Changing a minibinder against a bacterial DUF1878 family protein

The target is a bacterial DUF1878 family protein with this sequence: MGLEQEIKKLKYHQKLMLTMFLNDDPEKFAFYHQIINFDLDEQAEKSILNIISLFNKRLSKNDNFNFEKDYFNSIGLKVIYDYNLNPTIEEYESYLEEIGIPMNSKYLLMAINKQNESDDACQYLLEQYNKK

The starting minibinder has this sequence: SKPLLTKKELKELLKDNKEKFDKIKAESKDPREALEKIIKEAGLPEKQAKLYLEILDKHKDHADELIEVMADTIFLLGFRYKALGPDSEFFNNN

Co-folded model of the target and the binder:
């Protein structure tokens, strides 16, 4: 990672840290904490959340993927838009690997689920991890 | 539940951390030594500390700029770690 991107990432972490301190529940921000803890940048955060949004739409049989298509086309990530196919941990982990996040996949789901006060896609995938 | 600090308390903590940073920087022979002292003062877990040291080591020519950008996050992360406790689920590792 070049110096300019490194500084941008570190400044983004400063912003997340201040957000966590100025809000009501210090344990609520599990996902922001893990972004800093796993040294992820703002683009990684957006990509992860858009993957979860895609999975939520597929699980709820929502066929409006226009926002997700625009985003994933902009970063060159090929994903499945078929709501007749339920997400799997293998699919999730393959997307993370393609965006440069080859580990900590389970912990990211736990953190998002906690920070959003429940997330159906995160819970669905976590159940698959627990069966392994 | 309530925030770890009020807005006033956060401003005071940031001011105190700036004073600590300036003192550590003045007492250190180079930016890497300063960063090690900042990490120790903050009380970061070893894995988190290693990440910041690796970033600095990749960009040695800009180490002064990097510790300036890192310092507040490191001090605040250390404060949050102490406030939540060592057994908090936030510190469950990979």
């Amino acid at each position: 990672m070049g110096l300019e991107q490194e500084i941008k990432k570190l400044k983004y972490h400063q912003k997340l840290m201040l957000t966590m301190f100025l809000n009501d529940d210090p344990e609520k921000f599990a996902f922001y904490h893990q972004i800093i803890n796993f040294d992820l940048d703002e683009q990684a955060e957006k990509s992860i959340l858009n993957i979860i949004s895609l999975f939520n739409k597929r699980l709820s049989k929502n066929d409006n993927f226009n926002f997700e298509k625009d985003y994933f086309n902009s970063i060159g990530l090929k994903v499945i838009y078929d709501y007749n196919l339920n997400p799997t941990i293998e699919e999730y982990e393959s997307y993370l690997e393609e965006i440069g996040i080859p580990m900590n996949s389970k912990y990211l789901l736990m953190a998002i689920n906690k920070q959003n006060e429940s997330d159906d896609a995160c819970q669905y995938l976590l159940e698959q991890y627990n069966k392994k | 539940s309530k925030p770890l600090l009020t807005k006033k308390e956060l401003k005071e903590l940031l001011k105190d951390n700036k004073e600590k940073f300036d003192k550590i920087k003045a007492e250190s022979k180079d930016p890497r030594e300063a960063l090690e002292k900042i990490i120790k003062e903050a009380g970061l877990p070893e894995k988190q500390a290693k990440l910041y040291l690796e970033i600095l080591d990749k960009h040695k020519d800009h180490a002064d700029e990097l510790i300036e950008v890192m310092a507040d996050t490191i001090f605040l992360l250390g404060f949050r770690y102490k406030a939540l406790g060592p057994d908090s689920e936030f510190f469950n590792n990979n």

All the structures and binding effects described here come from computation, and none has been measured.

Binder Ile55, in helix 3, rests against target Glu6, so what does shortening it with Ile55Val do? The mutant ranks lower than the reference, meaning the best design so far, here the starting one. Valine still meets target Glu6 and a few contacts shift elsewhere, which leaves the cause unclear, though the smaller side chain may fill the space less well.

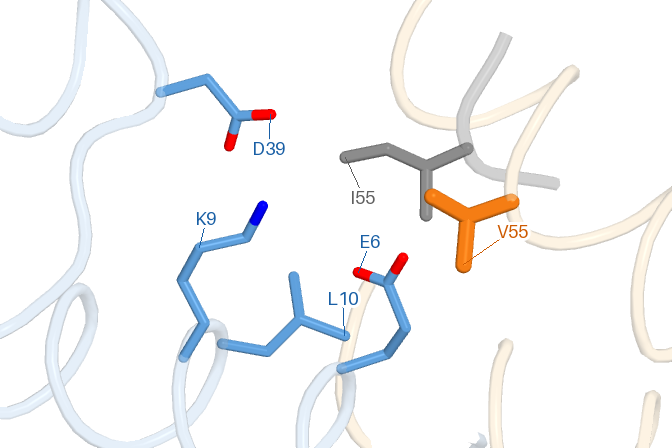
Ile55Val near target Glu6, Lys9, Leu10 and Asp39, with the old side chain in gray, the new one in orange and target residues in blue. Dashes in these pictures mark polar contacts in a single prediction; some don't hold up in repeat predictions, and the text doesn't count them.

What about Leu51His, in the same helix, where leucine only grazes target Asn37 and Asp39? Predicted affinity falls. Histidine makes fuller contact with target Asp39, but perhaps not enough to repay the cost of taking a polar ring partly out of water.

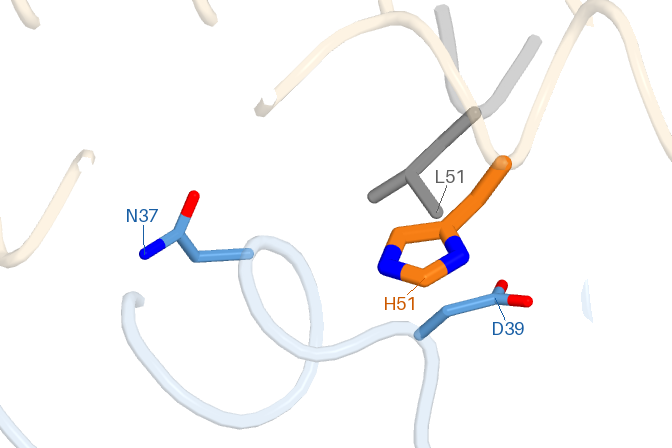
Leu51His beside target Asn37 and Asp39.

In helix 4, binder Val69 lies against target Leu10, and its backbone hydrogen-bonds to target Gln14. How does Val69Ser fare? It is predicted to be tolerated, without a gain, and is not kept. Serine preserves both interactions, plausibly because a backbone hydrogen bond asks little of the side chain.

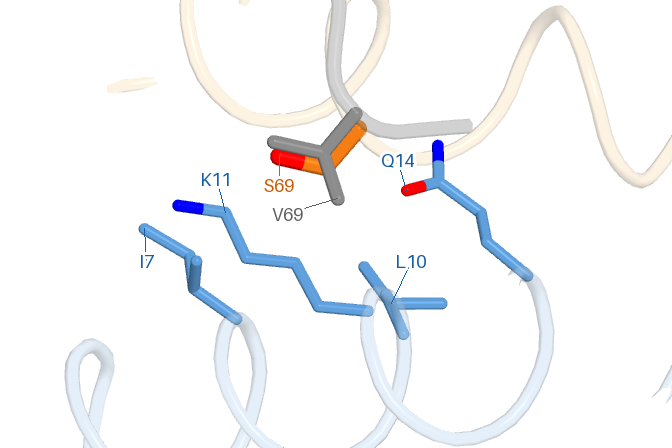
Val69Ser with target Ile7, Leu10, Lys11 and Gln14.

What happens when Leu51Lys puts a positive charge where leucine brushes target Asn37 and Asp39? The calculation disfavors it. Lysine forms a salt bridge with target Asp39 and a hydrogen bond to the backbone of target Ile36, so the contacts alone would suggest a gain. Since histidine also loses here, leucine's nonpolar character or its support of the helix may be worth more than added polar contacts.

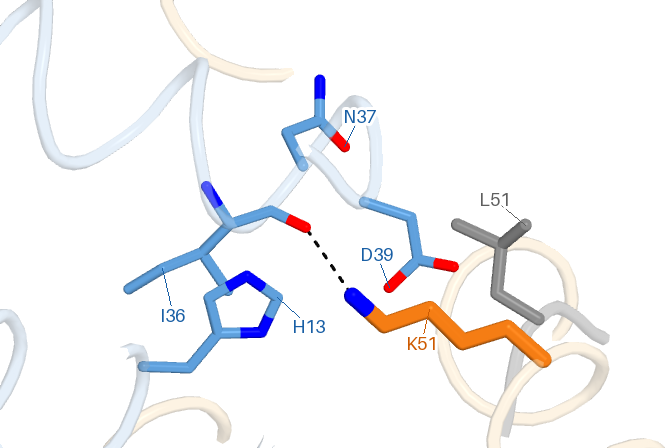
Leu51Lys among target His13, Ile36, Asn37 and Asp39.

Binder Lys7, in helix 1, scarcely reaches target Leu22. Does Lys7Arg make a difference? The mutant ranks about level, and the starting design remains the reference. Arginine is just as loosely engaged, and one long, positive side chain probably serves as well as another at this edge.

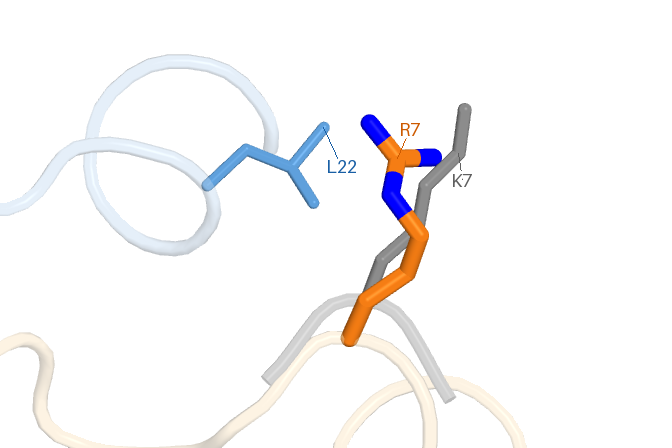
Lys7Arg near target Leu22.

What does Leu84Phe do in helix 4, where leucine makes only glancing contact with target Pro26 and Glu27? Predicted affinity rises sharply, and this mutant becomes the reference. The ring settles against target Asp24 and Pro26. The binder's N-terminus also engages, with Ser1, Lys2 and Pro3 meeting target Asn23, Asp24 and Leu22 respectively, although some contacts elsewhere go. A broad aromatic face suits a proline ring and probably spans a gap that leucine leaves open.

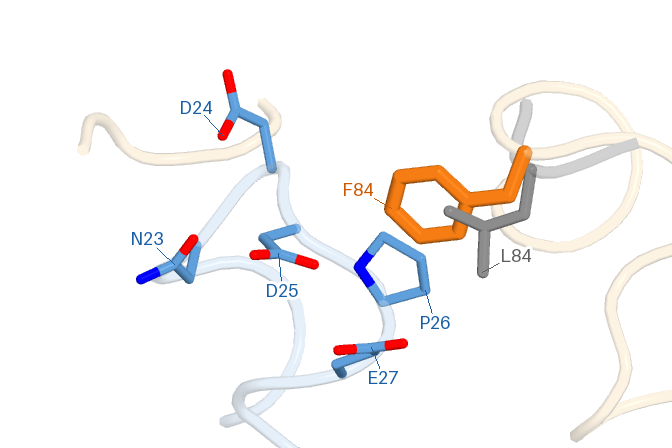
Leu84Phe beside the target stretch from Asn23 to Glu27.

In the binder's C-terminal loop, Phe90 touches target Glu27, Ala30 and Lys114. What follows from making it polar with Phe90Gln? Predicted binding hardly moves, and the change is not adopted. Glutamine lies against target Ala30 and His33, with a backbone hydrogen bond to the latter. The loop seems able to trade one set of contacts for another.

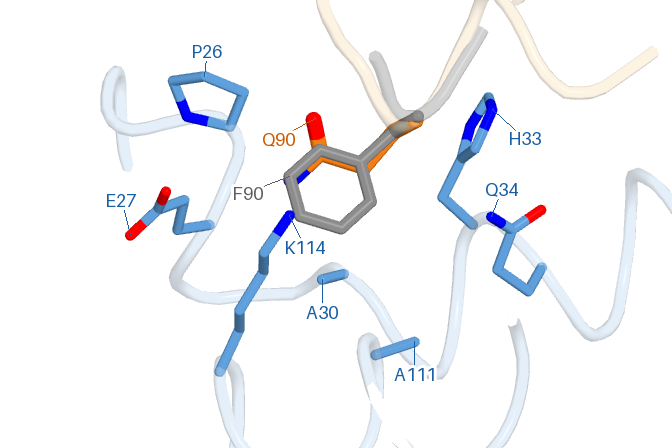
Phe90Gln with target residues including Glu27, Ala30, His33 and Lys114.

With binder Phe84 now resting on target Asp24 and Pro26, how does Phe84Ile compare? It ranks far lower. Isoleucine has no lasting contact with the target, and binder Lys2 stops packing against target Asp24. Taken with the original leucine, this suggests that hydrophobicity is not enough here and that the ring's reach or flat shape matters.

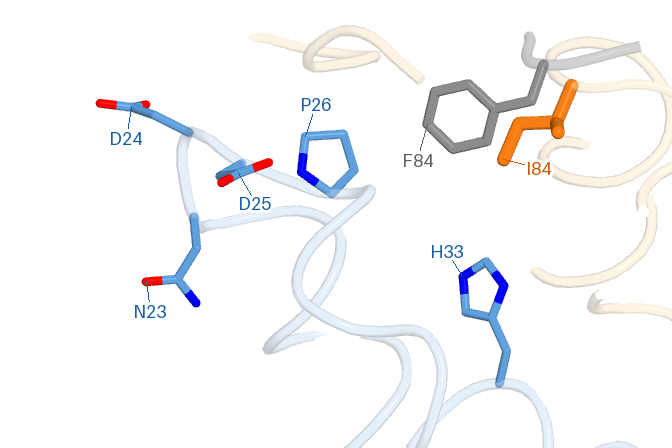
Phe84Ile with target residues including Asp24, Pro26 and His33.

Binder Leu5, in the N-terminal loop, leans on target Phe21. What is the effect of Leu5Lys? It is predicted to weaken binding greatly. Lysine still touches that ring, but binder Ser1 loses its hydrogen bond to target Asn23, and binder Lys2 loses its backbone pairing and packing with target Asp24. A charge beside this nonpolar patch may unsettle the whole terminal segment.

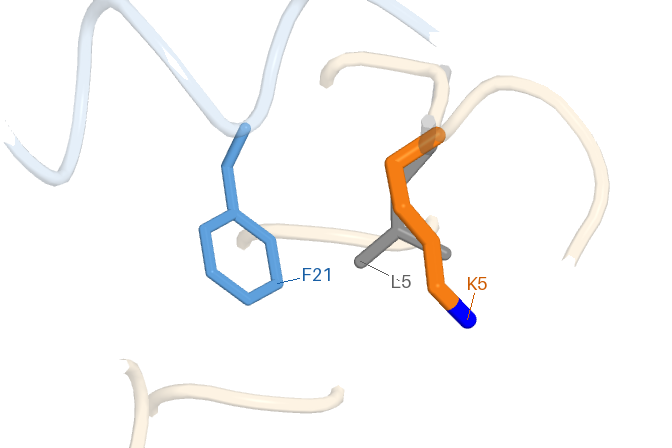
Leu5Lys next to target Phe21.

What if Thr73Glu lengthens a helix 4 side chain that only skims target Leu10, His13, Gln14 and Met17? Predicted affinity falls steeply. Glutamate does reach target His13 and hydrogen-bonds to it. The likely price is a charge confined among partly nonpolar neighbors, which the new bond cannot offset.

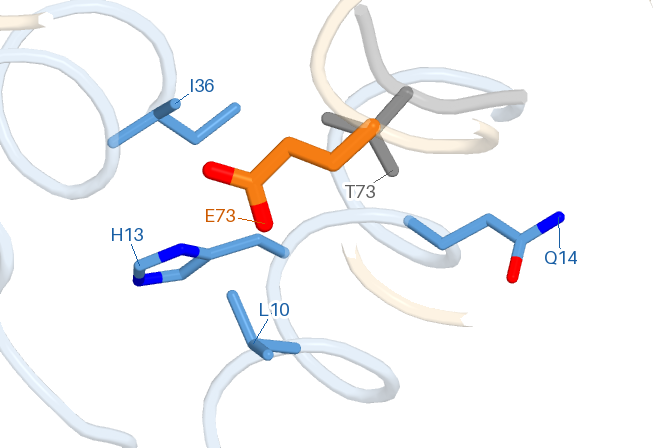
Thr73Glu among target Leu10, His13, Gln14 and Ile36.

In the reference carrying Phe84, binder Ile55 touches both Glu6 and Leu10 of the target. How does Ile55Val behave in this setting? Once again it ranks lower. Valine keeps target Glu6 but loses target Leu10, which binder Tyr52 now contacts. This fits the idea that valine is too short for the site.

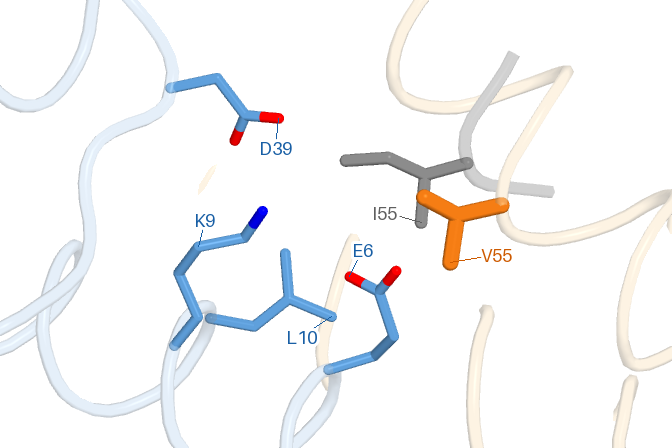
Ile55Val with target Glu6, Lys9, Leu10 and Asp39.

Binder Leu4 pairs its backbone with that of target Phe21 and nestles against target Phe21 and Asp24. What comes of Leu4Tyr? The change is predicted to be damaging. Tyrosine gives up those interactions for contact with target Pro26, while binder Ser1 and Lys2 lose contacts too. The larger ring may pull the loop out of its alignment with the target backbone.

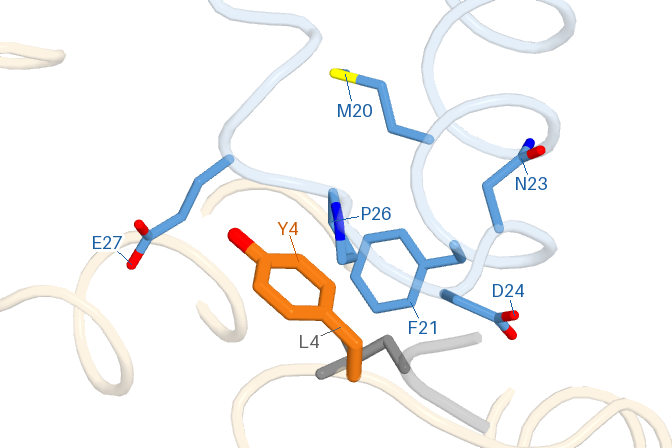
Leu4Tyr near target residues including Phe21, Asp24 and Pro26.

How does Leu76Tyr fare in helix 4, where leucine sits against target Met17, Leu18 and Phe21? The calculation strongly disfavors it. Tyrosine keeps the same partners, but binder Leu5 comes away from target Phe21, and binder Ser1 and Lys2 shed contacts as well. Its bulk and hydroxyl group probably fit poorly in this nonpolar patch and crowd out the N-terminal loop.

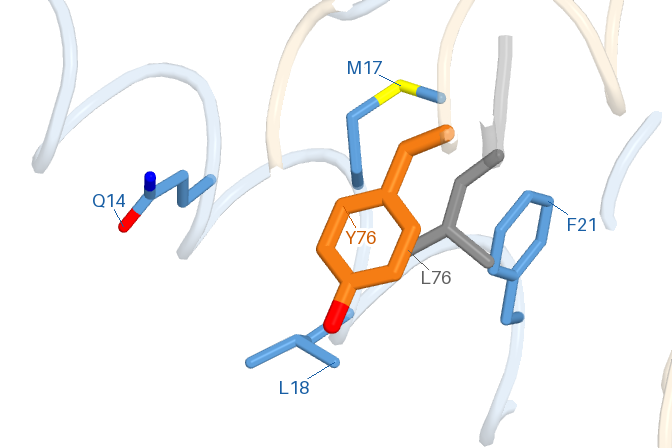
Leu76Tyr against target Gln14, Met17, Leu18 and Phe21.

One helical turn away, binder Asp72 hydrogen-bonds to target Gln14. What does Asp72Tyr bring? It is predicted to strengthen binding, making Asp72Tyr/Leu84Phe the reference. Tyrosine only grazes target Gln14, so its own contacts do not explain the gain. The N-terminal loop loses some contacts and makes others, with binder Pro3 meeting target Asn23 and Asp24, and binder Leu4 meeting target Pro26. That shift may help, as may removing a charge near the interface.

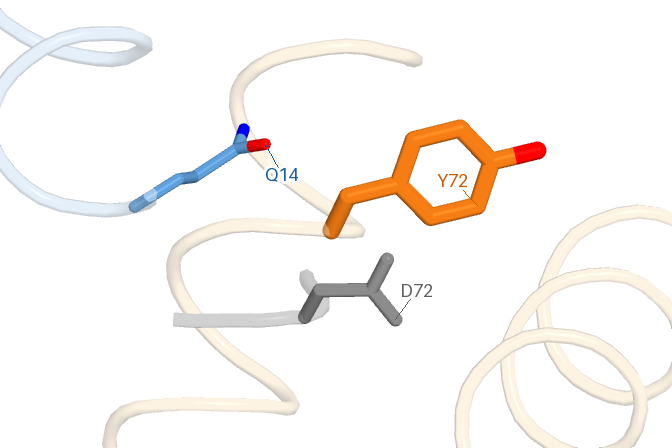
Asp72Tyr beside target Gln14.

The binder's own Leu10, in helix 1, covers target Leu18 and Leu22. Where does Leu10Ser rank? It comes far below the reference. Serine touches target Phe21 instead, and binder Lys2 and Pro3 lose interactions along target residues 22 to 24. A small polar side chain presumably cannot shield the target's leucines or hold the neighboring loop in place.

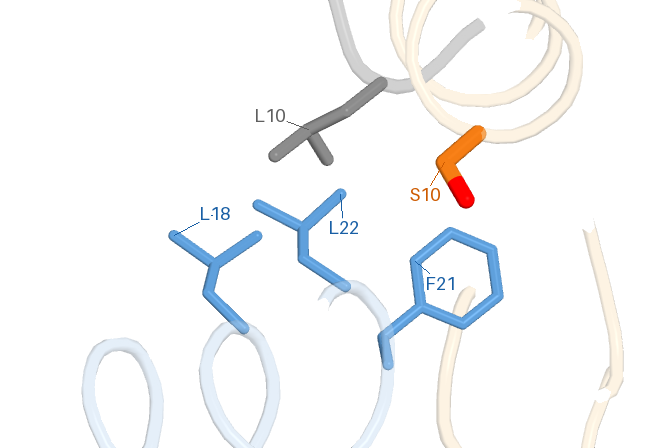
Binder change Leu10Ser with target Leu18, Phe21 and Leu22.

What happens if binder Ile55, still resting on target Glu6, is enlarged by Ile55Tyr? Predicted affinity stays about the same, and isoleucine is retained. Tyrosine keeps that contact and hydrogen-bonds to target Lys9 and Asp39, while nearby polar interactions rearrange and binder Thr73 loses its bond to the backbone of target Leu10. Gains and losses may cancel, and the site appears to accept growth more readily than shrinkage.

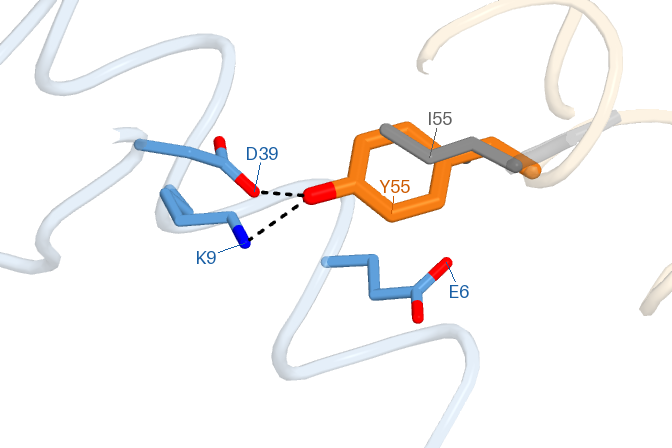
Ile55Tyr with target Glu6, Lys9 and Asp39.

Binder Arg80, in helix 4, stretches across target Met17, Phe21, His33 and Ile36, and hydrogen-bonds to target His33 and Asn37. What does the calculation make of Arg80Tyr? The mutant ranks lower. Tyrosine keeps the packing and the bond to target His33, and adds target Met20, but the bond to target Asn37 goes, as does the backbone pairing of binder Lys2 with target Asp24. Arginine's flexible stem and branched polar tip seem better matched to this mixed surface.

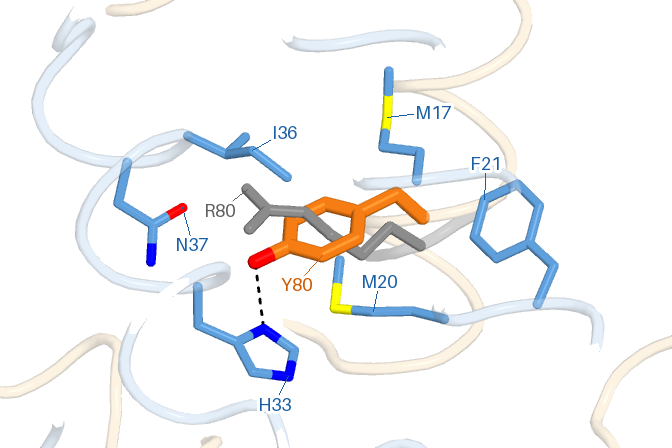
Arg80Tyr among target Met17, Met20, Phe21, His33, Ile36 and Asn37.

What about Leu5His, where leucine now holds target Phe21 through both side-chain packing and a hydrogen bond between backbones? This change is predicted to be very damaging. Histidine merely brushes target Phe21, Leu22 and Asp24, and binder Lys2 and Pro3 lose contacts. Together with the lysine mutant, it points to a need for a nonpolar anchor at position 5.

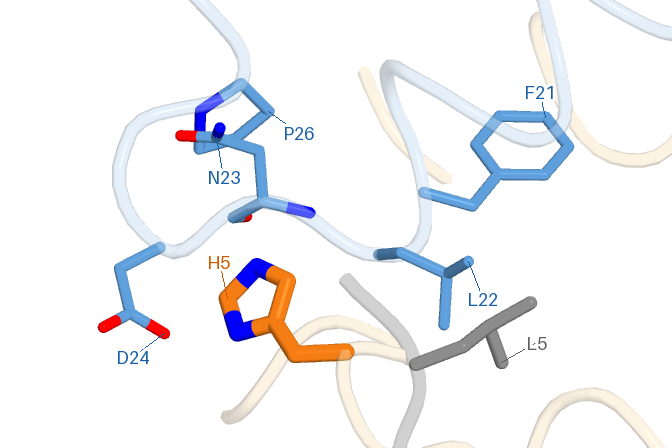
Leu5His near target residues including Phe21, Leu22 and Asp24.

Near the C-terminus, binder Asn93 hydrogen-bonds to target Gln34 and touches target Tyr107. What does Asn93Lys do? It is predicted to be tolerated, with no advantage, so the reference stands. Lysine finds no stable partner on the target, which suggests that the asparagine's contacts contribute little.

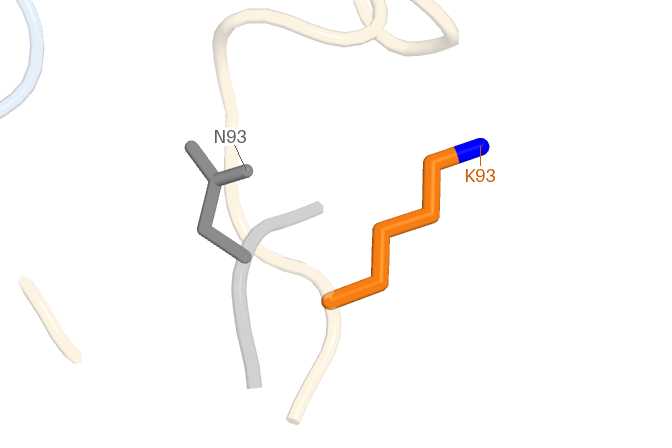
Asn93Lys, with the old binder laid onto the new pose and no target residue close enough to be drawn.

The best design is Asp72Tyr/Leu84Phe, which ranks far higher than the start and has a confidently predicted interface. Its sequence is: SKPLLTKKELKELLKDNKEKFDKIKAESKDPREALEKIIKEAGLPEKQAKLYLEILDKHKDHADELIEVMAYTIFLLGFRYKAFGPDSEFFNNN

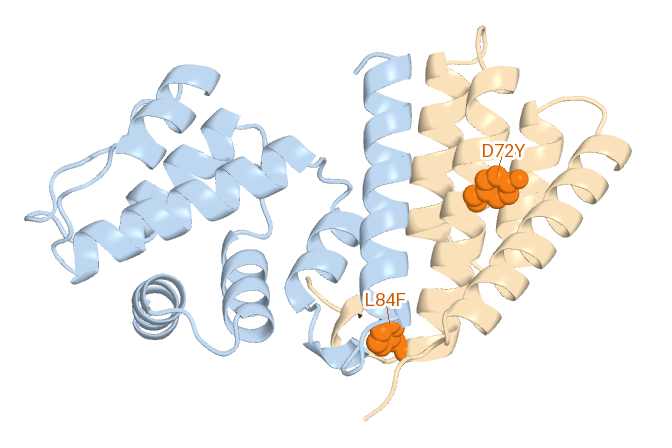
The whole final complex, with the target in pale blue, the binder in pale orange and the changed side chains, Tyr72 and Phe84, as orange spheres.

The predictions favor a binder that covers target Met17, Leu18, Phe21 and Leu22 with well-fitted nonpolar side chains, here the leucines at binder positions 5, 10 and 76. They also favor leucine at position 4, in a loop that pairs with the target backbone, phenylalanine at 84 against target Pro26, and arginine at 80 reaching target His33 and Asn37. Tyrosine is preferred to aspartate at 72, for uncertain reasons, and isoleucine or tyrosine to valine at 55. Binder positions 7, 69, 90 and 93 each tolerate the change tried.

The calculations argue against polar replacements at binder positions 5, 10 and 51, tyrosine at 4, 76 and 80, glutamate in place of the small threonine at 73, and leucine or isoleucine at 84. New hydrogen bonds and salt bridges do not by themselves raise predicted affinity for this target, and many of the disfavored changes loosen the N-terminal loop, so that loop is worth checking even when a change lies far from it in sequence.